The target is a bacterial thioredoxin-dependent peroxiredoxin.

Target sequence: MARGTRGIGAGDTAPDFTLPDQSGNRVRLRDRLGERVVVLYFYPKDDTPGCTAEACAFRDSHEVFAEAGAEVIGISSDSVDRHAAFAGRHELPFTLLSDKGGAVRKDYGVPSVLGLLPGRVTYVIDRQGTVRHVFNSMTVIDKHVKEALSVVRDLAAVED

Starting nanobody, numbered sequentially along the chain: EVQLVESGGGLVQPGGSLRLSCAASDYTVGTNATGWYRQAPGKGREFVAAIFNNGLLLYADSVKGRFTISRDNSKNTVYLQMNSLRAEDTAVYYCAAQRLEGLDEIYWGQGTQVTVSS

Predicted structure:
């Protein structure tokens, strides 16, 4: 089967997974979706300037996402221990998941740069597990947050 | 359309040096990802070196310490300095470029032949 011949797009069912967070706790995507929209963002690597800026931007909007009924979840192939250090260093209040080997990234079809570095893609996944938004950019960090929030707010307005 | 023009290939003795250039148009090397791949006869295309917008450099293990990738943003050009060349470095070398916004397709140059022969 040609996994990831095209990436996951709006309207698709988000692939489920179970991965450890920065505390070593197992987190399953479907368990988080019942009461909350999930903003799932893939990023290349902890402690790089772009990834730090993105994590801090999501941190700075954390309460606004929560008030709109959304949970932010970051995912990279860094270890649980690296995630714990990264989250502690930057006081990140949200979950970081360790996708060692990149299996979940591949299930979502997150592209790589020159086949070498994992991409940077943000998904907004509604409570039914349907992807409602995809934003793919290595460089426009603030749009990852701003567009995700806009979609989350639109979903909250419609579902109520 | 992105255009990549490689130059600097040629015939060289083992232990020699060459400098490859990749001049880009309709593409900004300083804000995107650019690298070098090579393909020897009968083999698949393999990674050699890459330079990213943030200055990160990556090298294949087989060339570390011998090859250096660099760029000149004012000339919109990426370079591969190849020192201590070996027969196994013989290949067609391709410039590869990819825009980081939207992660569009990888663009390839036409290739430049490097032949290392005693």
């Amino acid at each position: 089967m040609a996994r990831g011949t095209r990436g996951i797009g709006a309207g698709d069912t988000a692939p489920d997974f179970t991965l450890p967070d920065q505390s070593g706790n197992r987190v399953r995507l479907r368990d988080r979706l019942g009461e909350r929209v999930v903003v799932l963002y893939f990023y290349p690597k902890d402690d790089t300037p772009g990834c730090t800026a993105e994590a801090c931007a999501f941190r700075d909007s954390h309460e606004v996402f929560a008030e709109a009924g959304a949970e932010v979840i970051g995912i990279s192939s860094d270890s649980v221990d690296r995630h714990a250090a990264f989250a502690g260093r930057h006081e990140l209040p949200f979950t970081l998941l360790s996708d060692k080997g990149g299996a979940v990234r591949k299930d979502y079809g997150v592209p790589s740069v020159l086949g070498l570095l994992p991409g940077r893609v943000t998904y907004v996944i509604d409570r039914q597990g349907t992807v409602r938004h995809v934003f793919n950019s290595m460089t426009v960090i603030d749009k990852h947050v701003k567009e995700a929030l806009s979609v989350v707010r639109d979903l909250a307005a419609v579902e109520d | 359309e992105v255009q990549l023009v490689e130059s600097g290939g040629g015939l060289v003795q083992p232990g020699g040096s060459l400098r490859l250039s990749c001049a880009a148009s309709d593409y900004t090397v300083g804000t995107n990802a650019t690298g070098w791949y090579r393909q020897a006869p009968g083999k698949g295309r393999e990674f050699v070196a890459a330079i990213f917008n943030n200055g990160l450099l990556l090298y294949a293990d087989s060339v570390k310490g011998r090859f250096t990738i660099s760029r000149d943003n004012s000339k919109n050009t990426v370079y591969l300095q190849m020192n201590s060349l070996r027969a196994e470095d013989t290949a067609v070398y391709y410039c590869a470029a990819q825009r980081l916004e939207g992660l569009d397709e990888i663009y390839w140059g036409q290739g430049t032949q490097v032949t290392v022969s005693s």

All structures and effects on binding described here are computed estimates, not measurements.

## Variant 1: Thr31Ser and Asn53Leu

In the starting binder, Thr31 of CDR1 has no stable contact with the target, and Asn53 of CDR2 only grazes target Thr139. Replacing them with serine and leucine leaves predicted binding about the same, so the starting design remains the running best. The contacts are also unchanged, which suggests that both positions are peripheral.

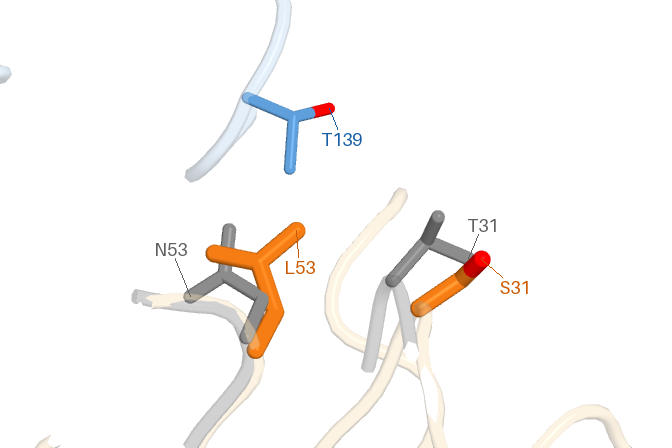
Asn53Leu and Thr31Ser with target Thr139, showing old side chains in gray, new ones in orange and target residues in blue. These views use one predicted model apiece and draw its polar contacts as dashes; a bond that most other predictions lack is treated as absent in the text.

## Variant 2: Ala50Tyr and Asn53Thr

Both replacements fall in CDR2, where Ala50 lightly touches target Leu114 and Leu116, and Asn53 brushes Thr139. The pair is predicted to weaken binding and is dropped. No reliable bound arrangement emerges, so contacts cannot explain the result, though the tyrosine ring may crowd the target leucines.

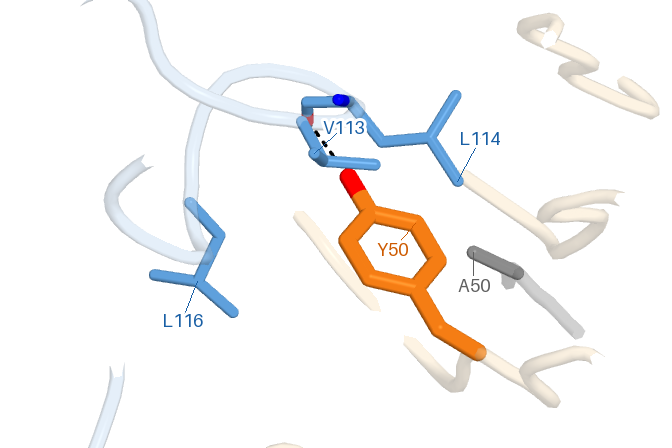
Ala50Tyr with target Val113, Leu114 and Leu116.

## Variant 3: Thr34Ser and Ala96Ser

Serine replaces Thr34 in CDR1 and Ala96 in CDR3, each in marginal contact with target Leu114. Predicted binding is essentially unchanged, and neither replacement is kept. Both serines remain just within reach of that leucine, so small, uncharged polar groups appear to be tolerated here.

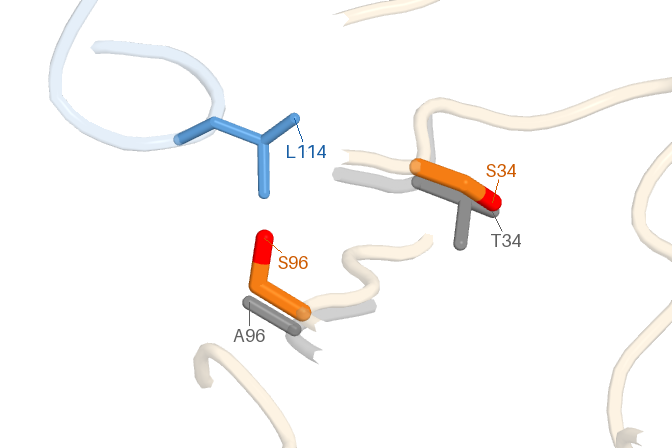
Thr34Ser and Ala96Ser with target Leu114.

## Variant 4: Thr34Asn and Gly102Tyr

Binder Thr34, at the edge of target Leu114, becomes asparagine, while Gly102 in CDR3, which grazes target Asn136, becomes tyrosine. This variant is predicted to strengthen binding and becomes the running best.

Asn34 remains marginal, but Tyr102 rests against target Phe135 and hydrogen-bonds to Lys143. The backbones of binder Glu101 and Leu103 now bond to target Ser137 and Asn136, respectively. Glu101 also meets target Val140, while binder Gln98 loses its packing against target Leu114. Closer engagement of CDR3 probably explains the gain, although neither replacement is tested alone.

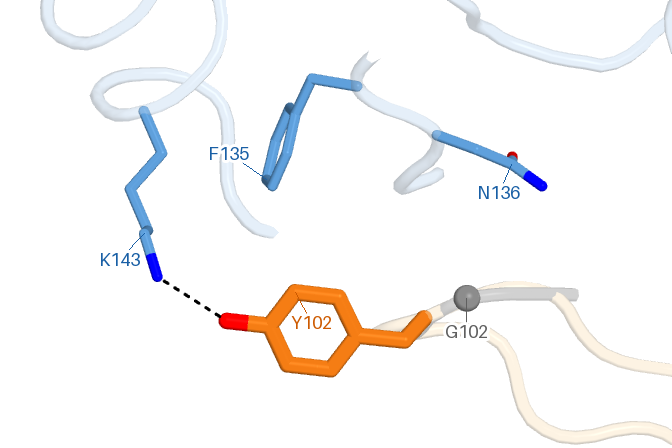
Gly102Tyr with target Phe135, Asn136 and Lys143.

## Variant 5: Ala96Asp and Tyr102Pro

Aspartate replaces binder Ala96 beside target Leu114, and proline replaces Tyr102, which engages target Phe135 and Lys143. The prediction is weaker binding, and the running best stands.

Asp96 only grazes the leucine, and Pro102 has no lasting contact. The backbone bonds to target Asn136 and Ser137 disappear, although binder Glu101 forms other hydrogen bonds to target Ser137 and Thr139. Proline may distort the loop, and a charge beside a hydrophobic side chain may add to the cost.

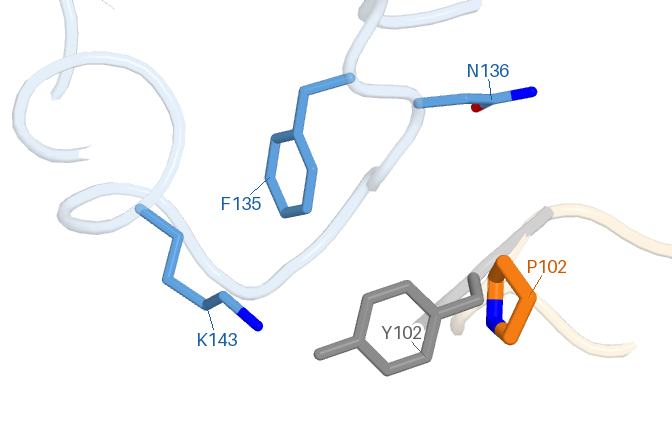
Tyr102Pro with target Phe135, Asn136 and Lys143.

## Variant 6: Leu103Tyr

Leu103 in CDR3 lies against target Pro111, Val113 and Met138, and its backbone bonds to Asn136. Tyrosine here makes no appreciable difference to predicted binding, so leucine stays. Tyr103 contacts target Pro111 and Asn136 without the backbone bond, while binder Leu56 and Gln98 gain packing against target Leu117 and Leu114, respectively. These gains and losses plausibly cancel.

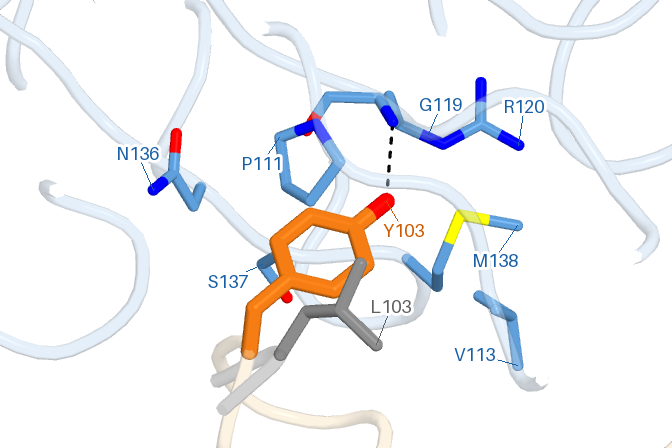
Leu103Tyr with nearby target residues, including Pro111, Val113, Asn136 and Met138.

## Variant 7: Ala33Trp

Ala33 in CDR1 sits directly against target Leu114. Its replacement by tryptophan is predicted to weaken binding greatly and is discarded. The complex can no longer be modelled with confidence. A likely reason is that the alanine methyl group leaves room for the target leucine, whereas an indole ring would fill that space.

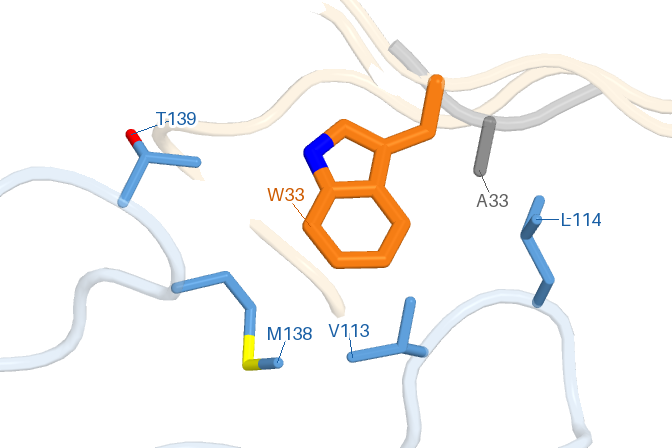
Ala33Trp with target Val113, Leu114, Met138 and Thr139.

## Variant 8: Tyr102Leu and Leu103Trp

This variant changes binder Tyr102, the partner of target Phe135 and Lys143, and binder Leu103, which covers target Pro111, Val113 and Met138. The replacements are predicted to weaken binding and are not retained.

Leu102 finds no stable partner. Trp103 contacts target Pro111 and Asn136 but lacks leucine's backbone bond and its other hydrophobic contacts. Because the tolerated Tyr103 shows the same pattern, the cost may come from tryptophan's greater bulk, from position 102, or from both.

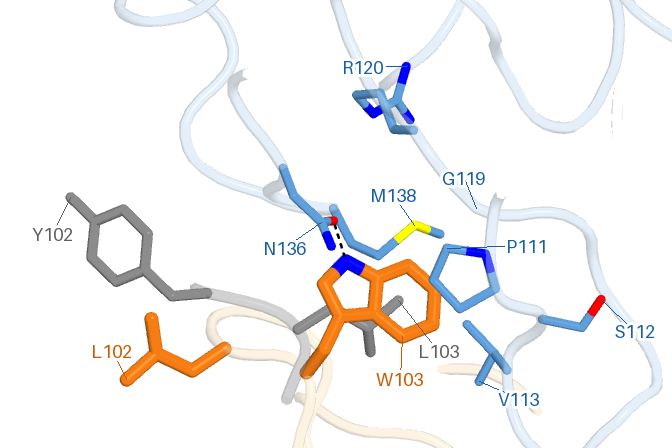
Leu103Trp and Tyr102Leu with target residues including Pro111, Val113, Asn136 and Met138.

## Variant 9: Tyr102Asn and Glu105Asp

Asparagine replaces binder Tyr102, which contacts target Phe135 and Lys143, and aspartate replaces Glu105, a CDR3 residue with no consistent partner. Together they are predicted to strengthen binding, giving a new running best.

Asn102 merely brushes target Asn136, so the tyrosine's contacts appear dispensable. Asp105 lies against target Arg3, where opposite charges could help, but the effects of the two replacements cannot be separated.

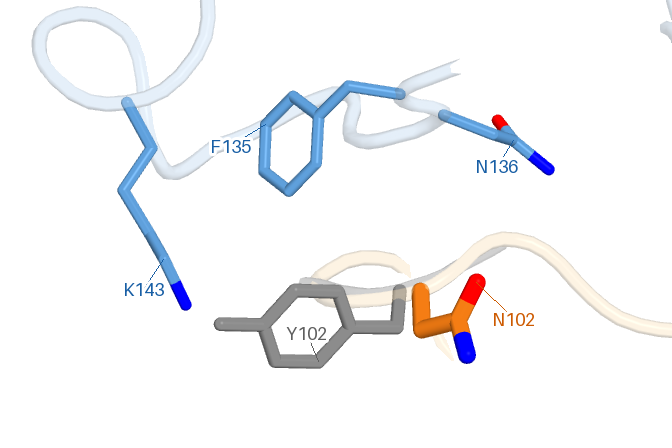
Tyr102Asn with target Phe135, Asn136 and Lys143.

## Variant 10: Asn102Phe and Leu103Glu

Binder Asn102, in light contact with target Asn136, becomes phenylalanine. Binder Leu103, now against target Pro111, Ser112 and Val113, becomes glutamate. Binding is predicted to weaken, and both replacements are dropped.

Phe102 adds no firm contact. Glu103 meets target Pro111 and Asn136 and still bonds through its backbone, but leaves Ser112 and Val113. A carboxylate probably suits this largely nonpolar patch less well than leucine, though the phenylalanine may contribute.

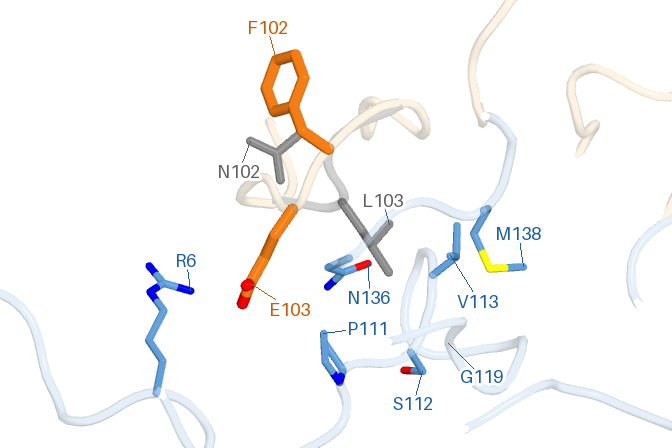
Leu103Glu and Asn102Phe with target residues including Pro111, Ser112, Val113 and Asn136.

## Variant 11: Ala50Leu and Asp105Tyr

Leucine replaces binder Ala50, which skims target Leu114 and Leu116, and tyrosine replaces binder Asp105, which contacts target Arg3. A large weakening of binding is predicted, so the running best is unchanged.

Leu50 presses against both target leucines, but binder Leu58 loses its hold on target Leu116, and Tyr105 has no steady partner. The added contact at position 50 may amount to crowding, consistent with variant 2. Loss of the arginine contact could also matter.

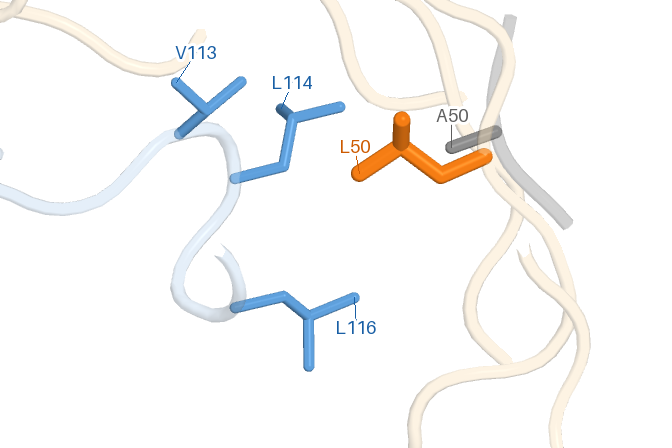
Ala50Leu with target Val113, Leu114 and Leu116.

## Variant 12: Ile106Val

Ile106 in CDR3 rests against target Leu114. Shortening it to valine is predicted to strengthen binding, and this variant becomes the running best.

Val106 itself only grazes the leucine. However, binder Gln98 regains its packing there, binder Phe52 reaches target Leu116, and binder Asp104 hydrogen-bonds to target Asn136. Removing a little bulk may let the surrounding interface settle more closely.

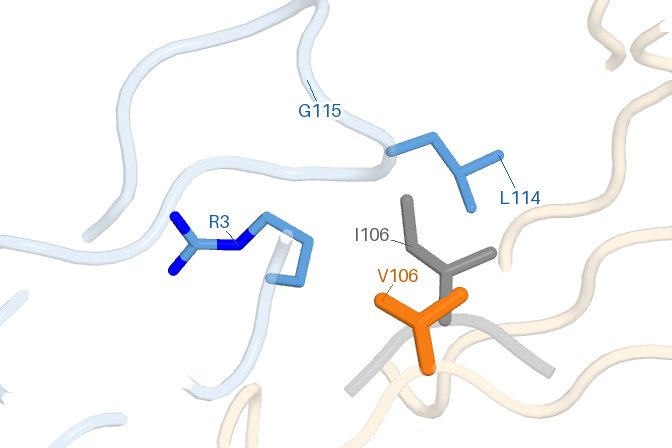
Ile106Val with target Arg3, Leu114 and Gly115.

## Variant 13: Asp104Asn and Asp105Glu

In CDR3 of the running best, Asp104 hydrogen-bonds to target Asn136, while Asp105 no longer has a stable contact. Replacing them with asparagine and glutamate is predicted to weaken binding, so both aspartates stay.

Neither new residue holds the target, although binder Asn102 now bonds to target Asn136 and Val106 closes on target Leu114. The Asp104 carboxylate may be the better partner for the target's amide, but the paired change leaves this uncertain.

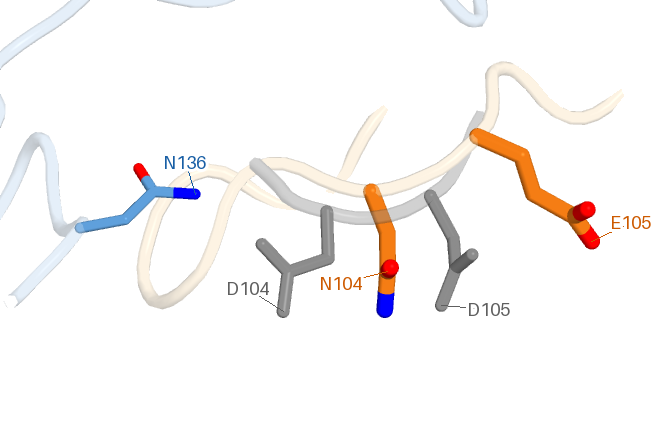
Asp104Asn and Asp105Glu with target Asn136.

## Variant 14: Ala96Ile

Isoleucine replaces binder Ala96, which just reaches target Leu114. Predicted binding holds roughly level, and alanine is retained. Ile96 and binder Phe52 now contact that leucine firmly, and Asn102 bonds to target Asn136, but the contacts gained in variant 12 are lost. The larger side chain seems to redistribute interactions without a net benefit.

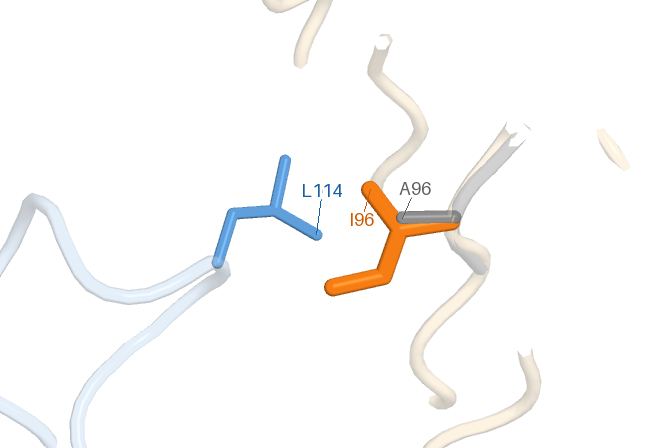
Ala96Ile with target Leu114.

## Variant 15: Gln98Trp

Gln98 in CDR3 hydrogen-bonds to the backbone of target Ser112 and Leu114 and lies against Val113 and Leu114. Tryptophan here is predicted to weaken binding sharply and is not kept. No dependable model of the complex results. The rigid ring presumably cannot reproduce the amide's hydrogen bonding and may obstruct the target loop.

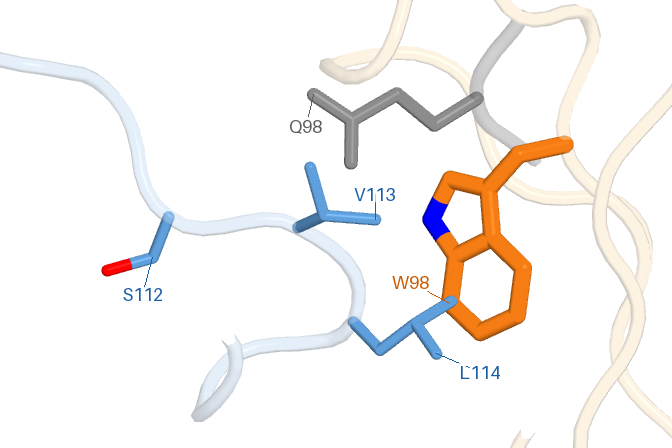
Gln98Trp with target Ser112, Val113 and Leu114.

## Variant 16: Glu101Val and Leu103Asn

Binder Glu101 contacts target Val140 and bonds through its backbone to Ser137. Binder Leu103 covers target Pro111, Val113 and Met138 and bonds similarly to Asn136. Changing them to valine and asparagine is predicted to weaken binding severely, and the variant is discarded.

Val101 only brushes target Ser137 and Thr139, and Asn103 has no stable contact. The bonds from binder Gln98 to target Ser112 and from binder Asp104 to target Asn136 also vanish. The pair probably loosens CDR3 as a whole.

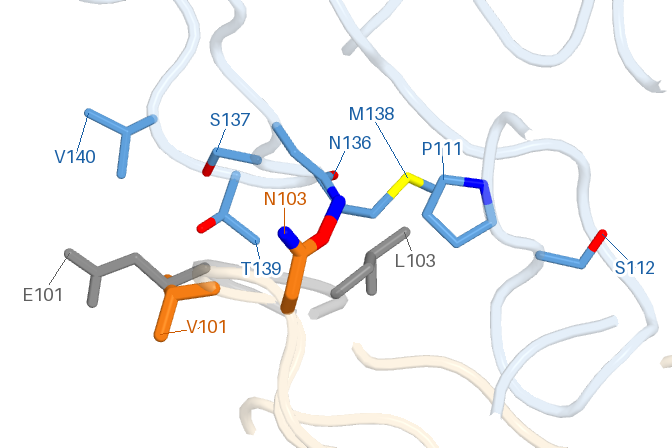
Leu103Asn and Glu101Val with target residues including Pro111, Asn136, Ser137, Met138 and Val140.

## The final design

The overall best is variant 12, which carries Thr34Asn, Gly102Asn, Glu105Asp and Ile106Val relative to the start. It is predicted to bind far more strongly than the starting nanobody, and its interface is modelled with confidence.

Final sequence: EVQLVESGGGLVQPGGSLRLSCAASDYTVGTNANGWYRQAPGKGREFVAAIFNNGLLLYADSVKGRFTISRDNSKNTVYLQMNSLRAEDTAVYYCAAQRLENLDDVYWGQGTQVTVSS

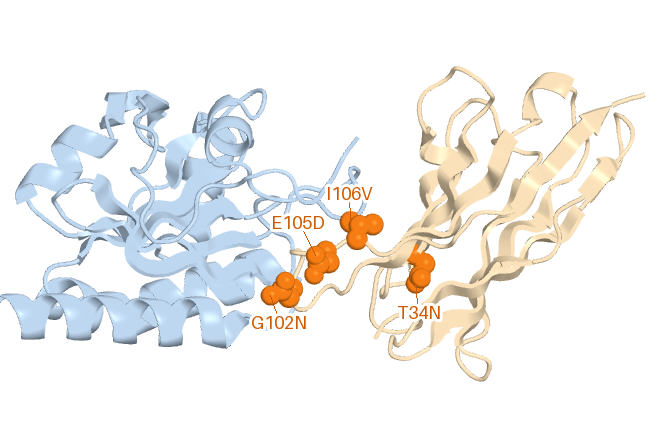
The final complex, with the target in pale blue, the binder in pale orange and side chains that differ from the start as orange spheres.

## What the target wants from a binder

The predictions favor a binder that leaves room for the target's hydrophobic loop from Val113 to Leu117. Binder Ala33 meets target Leu114, the nonpolar Phe47, Phe52 and Leu58 gather around target Leu116, and binder Tyr37 and Gln98 hydrogen-bond to the loop's backbone. Valine is preferred to isoleucine at binder position 106.

They also favor a CDR3 that follows target Asn136 to Val140, with backbone hydrogen bonds from binder Leu100, Glu101 and Leu103, and probably an aspartate at 104. Both leucines cover target Val113 and Met138, although tyrosine is tolerated at 103. Position 102 needs no large side chain.

The clearest replacements to avoid are tryptophan at binder positions 33 and 98. Paired changes argue less directly against bulk at 50, charge at 96, proline at 102, and glutamate, asparagine or tryptophan at 103. Around target Leu114, extra contact alone does not improve predicted binding.